A nanobody against a Ureibacillus GIY-YIG domain-containing protein

A phenylalanine projects from one helix of the target, a GIY-YIG domain-containing protein from Ureibacillus, and the binder, a nanobody, gathers aromatic and proline rings around it. Every structure and binding effect described here is a computational prediction, not a measurement.

Target sequence, possibly one domain of the protein: MTSSRKTTKNNKEKNVLIYVGPTVKGLSRYSSFIGGYPEIHNAHKENCPAFTTLFIEPERLIDFEKKLKNPNSVESAFYKNVEKYFSEVK

Starting nanobody: QVQLQESGGGLVQAGESLRLSCAASGGTSSLNGMGWFRQAPGKEREFVASIDLSNGRTYAMDFVKGRFTISRDNSKNTLYLQMNSLKPEDTAVYYCAARRSKIGFPGEDYFDYWGQGTQVTVSS

Modelled complex:
Amino acid sequence: MTSSRKTTKNNKEKNVLIYVGPTVKGLSRYSSFIGGYPEIHNAHKENCPAFTTLFIEPERLIDFEKKLKNPNSVESAFYKNVEKYFSEVK
Amino acid sequence: QVQLQESGGGLVQAGESLRLSCAASGGTSSLNGMGWFRQAPGKEREFVASIDLSNGRTYAMDFVKGRFTISRDNSKNTLYLQMNSLKPEDTAVYYCAARRSKIGFPGEDYFDYWGQGTQVTVSS
């Protein structure tokens, strides 16, 4: 987070993230978020830290998806962690 | 230019402990994360554990949870990996890595700087 500097309207900072985790209630896979991690989902930070890591830069999407196909990858491990979290939290 | 130097590897017997250290130097103020990866003979390098330097949050793979603890000493720019209850399967070269990206996902390609590695060998 780069909150130490006040910015004017001419600052071209574009902090776009794309969600690459499993689709869950209220959040579809591949949803885009301007301004970084969406605060509406802050409730999950404490109970599922892996969830917050699945908001990535869009230019990394293709590589993430390729590696996700490998069940031994860190991509798969974090994806499954989030799947399990949402399946168990009712 | 950030430089990372691992130390603390060695030969131990199953059930013993080791503590790895990684000294970071150079433009370390640009770093947002650090972590440990390992590579066993004939296998791909795999993520072990990481820490987000902005908030201290840690992540670890299930195969080491409860046995390995990642930590750091901010005053010395040093990352640690405490490895307890070591198994022969933990035998590998362990690499320290650091990233400038604020994205906390610990994919190998997210890390910009790498150490040369330190060998850990666990005999049965």

Numbering is sequential along each chain and follows no antibody scheme. The phenylalanine is target Phe78, met by the binder's framework Phe47, CDR2 Tyr59, and CDR3 Phe105 and Pro106. Other CDR3 residues reach target Ile56, Glu57, Arg60 and Lys67. Each mutant is made from, and compared with, the best design so far, called the baseline.

Mutant 1. The Gly104Ala change in CDR3 seems to help predicted binding. Glycine only grazes target Thr53, and alanine does the same, so the contacts do not account for the gain. The methyl group may restrict a flexible stretch of backbone and steady the loop. This mutant becomes the baseline.

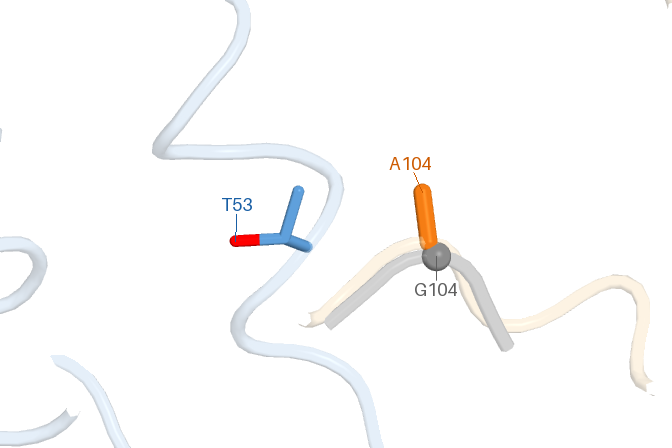
Gly104Ala beside target Thr53, with the old side chain in gray, the new one in orange and target residues in blue. These views use one predicted model apiece and draw its polar contacts as dashes; the discussion ignores those that don't recur across predictions.

Mutant 2. With Arg57Tyr in CDR2 and Ser101Arg and Asp109Trp in CDR3, predicted binding deteriorates sharply, and no reliable bound arrangement emerges. In the baseline, binder Arg57 forms a salt bridge with target Glu46 and rests on Pro49, Ser101 brushes target Glu57, and Asp109 pairs with target Lys67. The mutant removes the binder's charged partners for both bridges and adds bulk to CDR3, but the loss cannot be assigned to one change. None is kept.

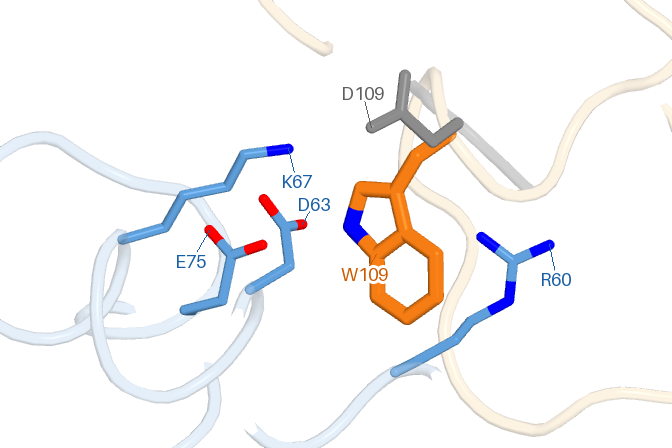
Asp109Trp, laid onto the baseline pose, with target Arg60, Asp63, Lys67 and Glu75.

Mutant 3. Versus the baseline, the Tyr110Trp mutant is predicted to be much the weaker binder. Tyr110 in CDR3 lies against target Arg60, a common pairing between an aromatic face and an arginine side chain. Tryptophan can pair this way too, yet the modelled complex becomes uncertain. The larger ring may not fit, or the tyrosine hydroxyl may be missed. Tyrosine stays.

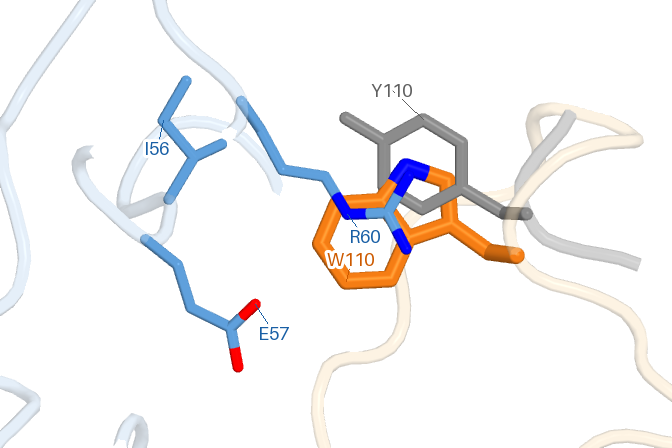
Tyr110Trp with target Ile56, Glu57 and Arg60.

Mutant 4. The Tyr59Ser change in CDR2 seems to hurt badly in the prediction. The tyrosine ring covers target Pro49, Thr53 and Phe78, whereas with serine the nanobody cannot be placed with any assurance. A short polar side chain presumably leaves this largely nonpolar patch uncovered. The change is dropped.

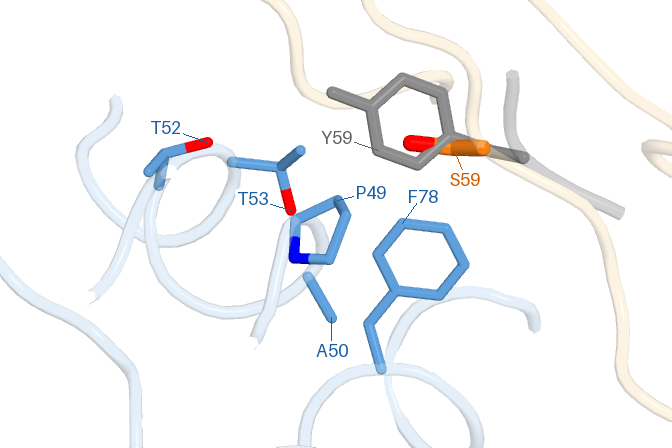
Tyr59Ser with target Pro49, Ala50, Thr52, Thr53 and Phe78.

Mutant 5. After Ser101Arg alone, computed binding falls steeply. Serine makes only glancing contact with target Glu57, and although arginine could in principle pair with that acid, no dependable complex results. The long cation may crowd the loop or be repelled by target Arg60 nearby. This change could by itself explain mutant 2, which therefore says little about the other changes it carries. Serine is retained.

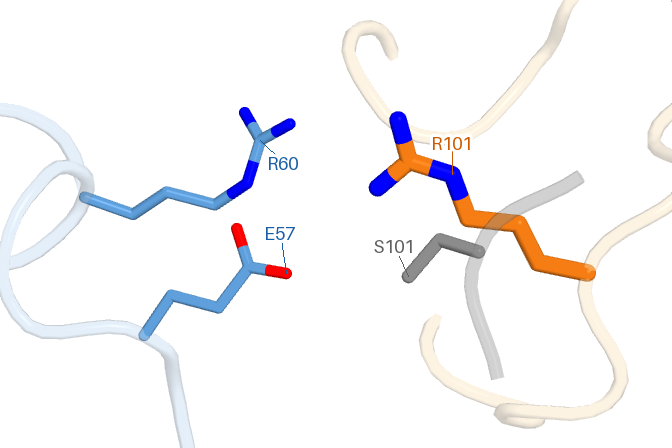
Ser101Arg with target Glu57 and Arg60.

Mutant 6. Against the baseline, the Phe105Leu mutant is probably a far weaker binder, according to the prediction. Phe105 in CDR3 nestles among target Thr53, Leu54, Phe64, Val74, Glu75 and Phe78, a mostly hydrophobic pocket. Leucine is also hydrophobic, but it yields no well-defined binding mode. The pocket appears to need the size or flat shape of the ring, and the baseline stands.

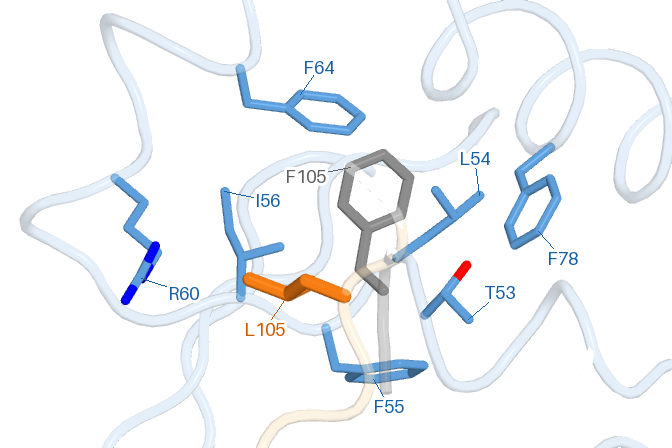
Phe105Leu with target Thr53, Leu54, Phe64 and Phe78 among the surrounding residues.

Mutant 7. The Arg57Gln change in CDR2 seems to strengthen predicted binding. Glutamine keeps the contact with target Pro49 but gives up the salt bridge to target Glu46, so the contacts alone do not explain the result. An exposed ion pair often gains little over hydration of its separate charges, and a neutral side chain may sit more easily near target Lys45. The baseline now carries Gln57 and Ala104.

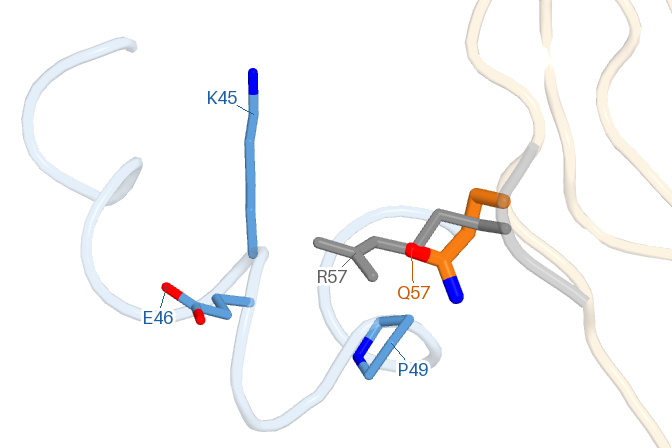
Arg57Gln with target Lys45, Glu46 and Pro49.

Mutant 8. Following Phe105Asp, modelled binding deteriorates severely. The ring that joins target Leu54, Phe64 and Phe78 gives way to a small anion, and no credible placement is found. Besides leaving space unfilled, aspartate would have to shed water in nonpolar surroundings close to another acid, target Glu75. It is not adopted.

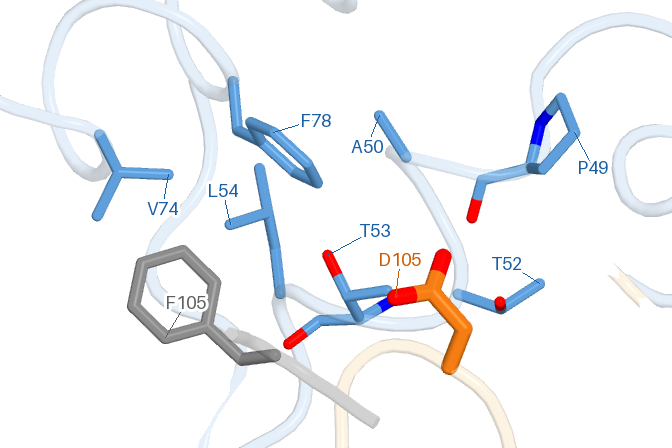
Phe105Asp, laid onto the baseline pose, with target Thr53, Leu54, Val74 and Phe78 among the residues shown.

Mutant 9. Compared with the baseline, the Ala104Ser mutant is predicted to be about as good a binder. Both side chains just skim target Thr53, and the hydroxyl finds no evident partner. The position seems indifferent to this added polarity, consistent with a role in shaping the loop. Alanine remains in the baseline.

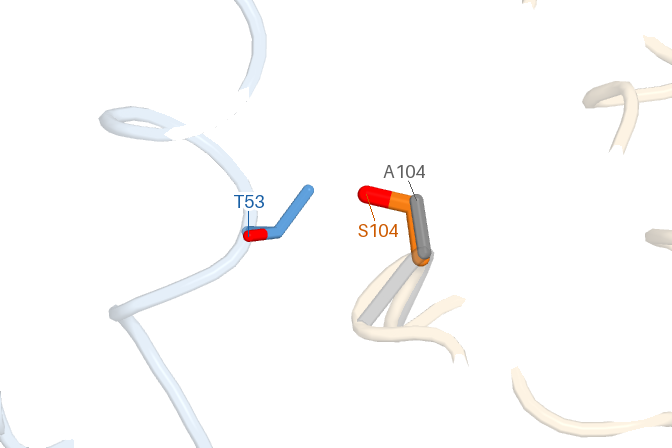
Ala104Ser beside target Thr53.

Mutant 10. The Phe105Lys change appears to do great harm to predicted binding. Lysine has a long hydrocarbon stem and a charge opposite to that of target Glu75, but the modelled interface is no longer trustworthy. A thin, flexible chain is probably a poor substitute for a ring between target Phe64 and Phe78, and its charge is costly to bury. Phenylalanine stays.

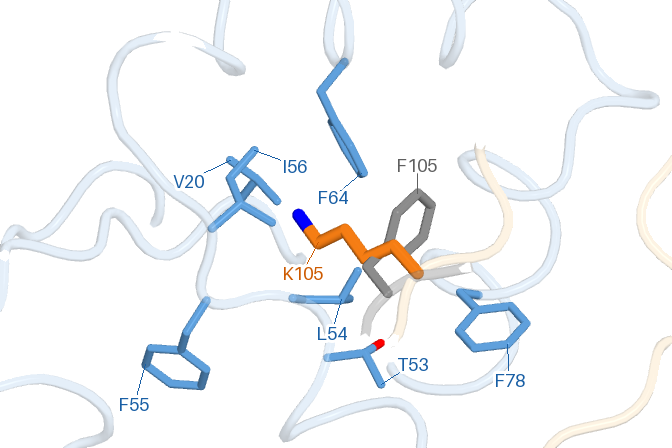
Phe105Lys, laid onto the baseline pose, with target Thr53, Leu54, Phe64 and Phe78 among its neighbors.

Mutant 11. With Tyr59Trp, Ile103Val and Ala104Asn together, predicted binding improves. Trp59 covers target Pro49, Thr53 and Phe78 as tyrosine does and adds a hydrogen bond to the Pro49 backbone, presumably from its indole NH. Val103 in CDR3 keeps isoleucine's contacts with target Ile56 and Glu57 but no longer reaches Leu17, while Asn104 still only grazes target Thr53.

Elsewhere, binder Ser101 gains a hydrogen bond to target Glu57, while binder Gln57 leaves target Pro49 and framework Met61 loses a contact with target Val74. The new hydrogen bonds plausibly outweigh the lost packing, though no single change can be credited. All three enter the baseline.

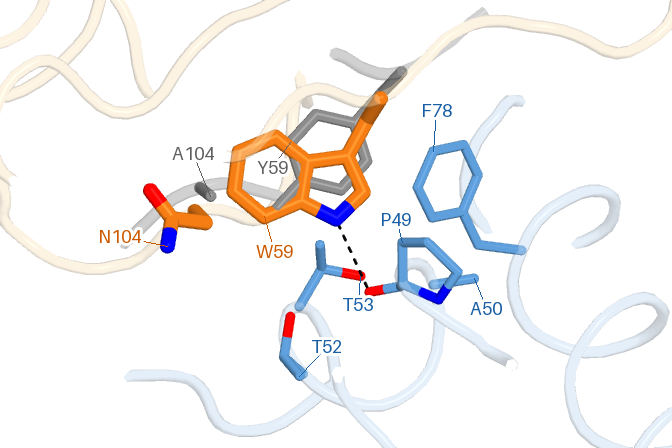
Tyr59Trp and Ala104Asn with target Pro49, Ala50, Thr52, Thr53 and Phe78.

Mutant 12. Relative to this baseline, the Phe105Asn mutant is expected to bind far more weakly. An amide replaces the ring in the pocket lined by target Leu54, Phe64 and Phe78, and the binder's position becomes doubtful. Because asparagine is neutral, buried charge cannot be the whole explanation for the aspartate and lysine results. Loss of the ring is the common factor, and the change is discarded.

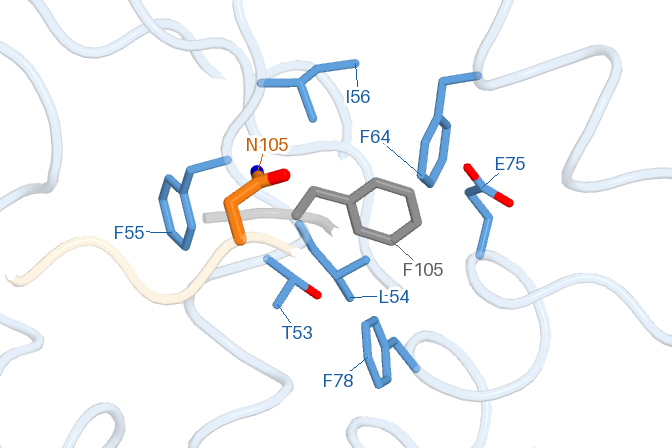
Phe105Asn with target Thr53, Leu54, Phe64, Glu75 and Phe78 among the residues shown.

Mutant 13. The Asp109Tyr change seems to hurt computed binding greatly. Aspartate lies near the like charge of target Asp63 but forms a salt bridge with target Lys67. Tyrosine removes both interactions and leans on target Arg60, and the nanobody shifts. Binder Met61 and Pro106 gain contact with target Val74, and Tyr110 hydrogen-bonds to target Glu57. However, binder Phe47 leaves target Phe78, and Trp59 loses both target Thr53 and its bond to Pro49. The salt bridge may thus help keep the whole interface in register. Asp109 is kept.

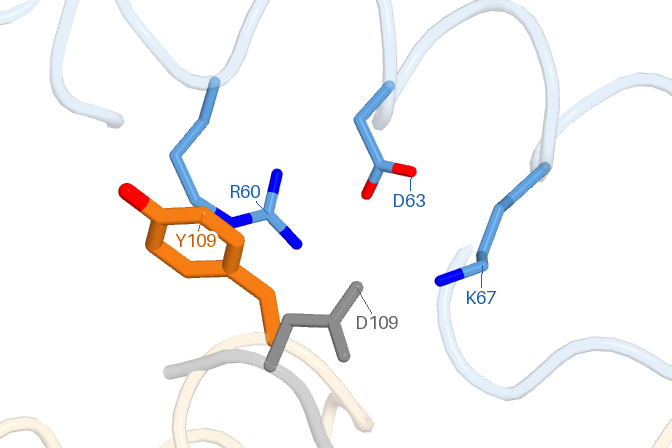
Asp109Tyr with target Arg60, Asp63 and Lys67.

Mutant 14. After Ser101Asn, Val103Gly and Pro106Phe, all in CDR3, predicted binding deteriorates markedly, with no convincing complex. The changes replace the serine bonded to target Glu57, strip the side chain lying on target Ile56 and Glu57, and put a bulky ring where proline meets target Phe78. Gaining a glycine and losing a proline may also loosen the loop. These effects cannot be separated, and the baseline is unchanged.

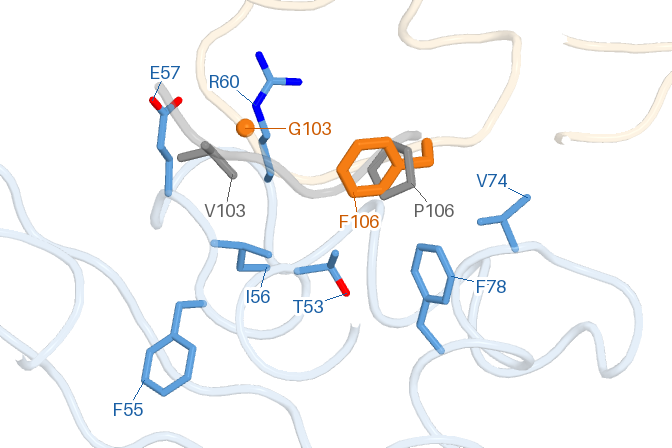
Pro106Phe and Val103Gly with target Ile56, Glu57, Val74 and Phe78 among the surrounding residues.

Mutant 15. Versus the baseline, the mutant combining Asn104Gln, Phe105Asp and Asp109Asn is predicted to be by far the weaker binder, and its placement is unresolved. It lengthens the side chain beside target Thr53, removes the ring from the pocket and neutralizes the partner of target Lys67. Phe105Asp alone is enough for such a loss in mutant 8, so the two amides cannot be judged here. None of the changes is carried forward.

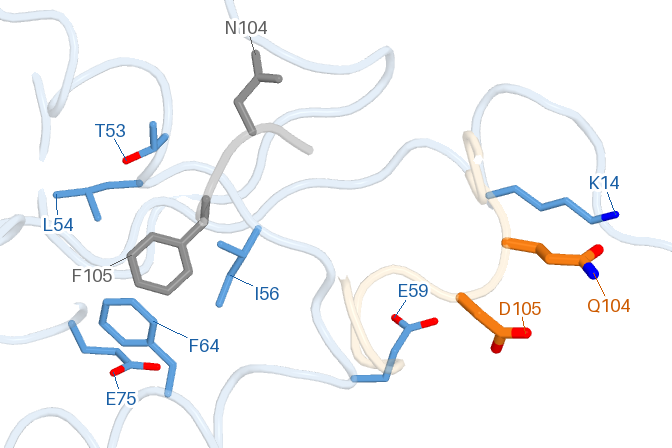
Phe105Asp and Asn104Gln, laid onto the baseline pose, with target Thr53, Leu54, Phe64 and Glu75 among the residues shown.

Mutant 16. The Phe105Ile change seems to weaken predicted binding drastically. Like leucine, isoleucine offers a branched hydrocarbon in place of the ring against target Phe64 and Phe78, and again no secure binding mode appears. Hydrophobicity alone evidently falls short in this pocket. The baseline keeps Phe105.

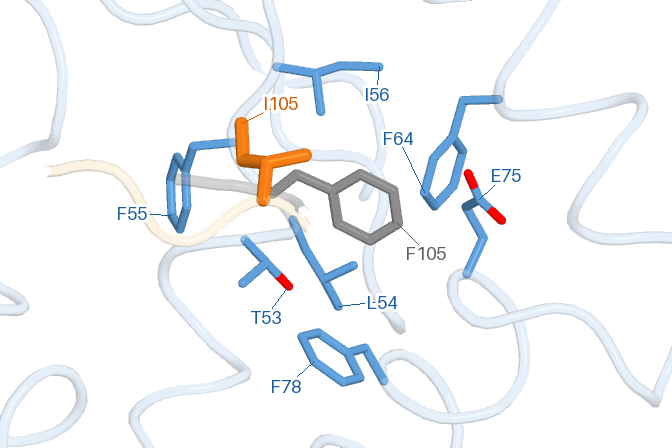
Phe105Ile with target Thr53, Leu54, Phe64, Glu75 and Phe78 among its neighbors.

Mutant 17. With Thr58Trp in CDR2, predicted binding remains comparable. Threonine makes marginal contact with target Pro49, and tryptophan makes no consistent contact with the target. The large ring probably points away from the interface, where it neither clashes nor contributes. Threonine is retained.

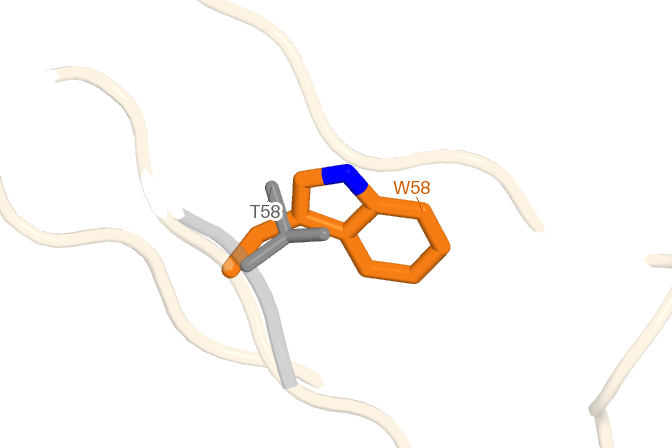
Thr58Trp, with no target residue close enough to be drawn.

The best design is mutant 11, which is predicted to bind far better than the starting nanobody and has a confidently modelled interface. It differs from the start by Arg57Gln, Tyr59Trp, Ile103Val and Gly104Asn.

Final nanobody: QVQLQESGGGLVQAGESLRLSCAASGGTSSLNGMGWFRQAPGKEREFVASIDLSNGQTWAMDFVKGRFTISRDNSKNTLYLQMNSLKPEDTAVYYCAARRSKVNFPGEDYFDYWGQGTQVTVSS

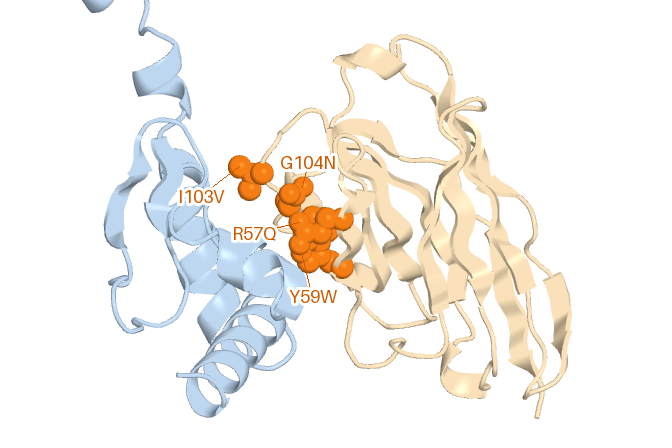
The whole final complex, with the target in pale blue, the binder in pale orange and the side chains that differ from the start as orange spheres.

The predictions favor a binder built around aromatic packing. Phe105 fills the pocket bounded by target Leu54, Phe64, Val74 and Phe78, and none of the aliphatic, amide or charged replacements tried can stand in for it. Binder position 59 calls for a broad ring over target Pro49, Thr53 and Phe78, with tryptophan also offering a hydrogen bond to the target backbone. Binder Phe47, Met61 and Pro106 complete the cover of target Val74, Ala77 and Phe78, though none is tested on its own.

Around this core, the predictions favor binder Asp109 opposite target Lys67, Tyr110 against target Arg60, a small hydrogen-bonding Ser101 at target Glu57, and a branched aliphatic residue at 103 on target Ile56. Glutamine is preferred to arginine at binder position 57, alanine or serine to glycine at 104, where asparagine is also accommodated, and position 58 tolerates bulk without benefit. The changes to avoid are those that remove the ring at 59 or 105, or that introduce arginine at 101, tyrosine at 109 or tryptophan at 110.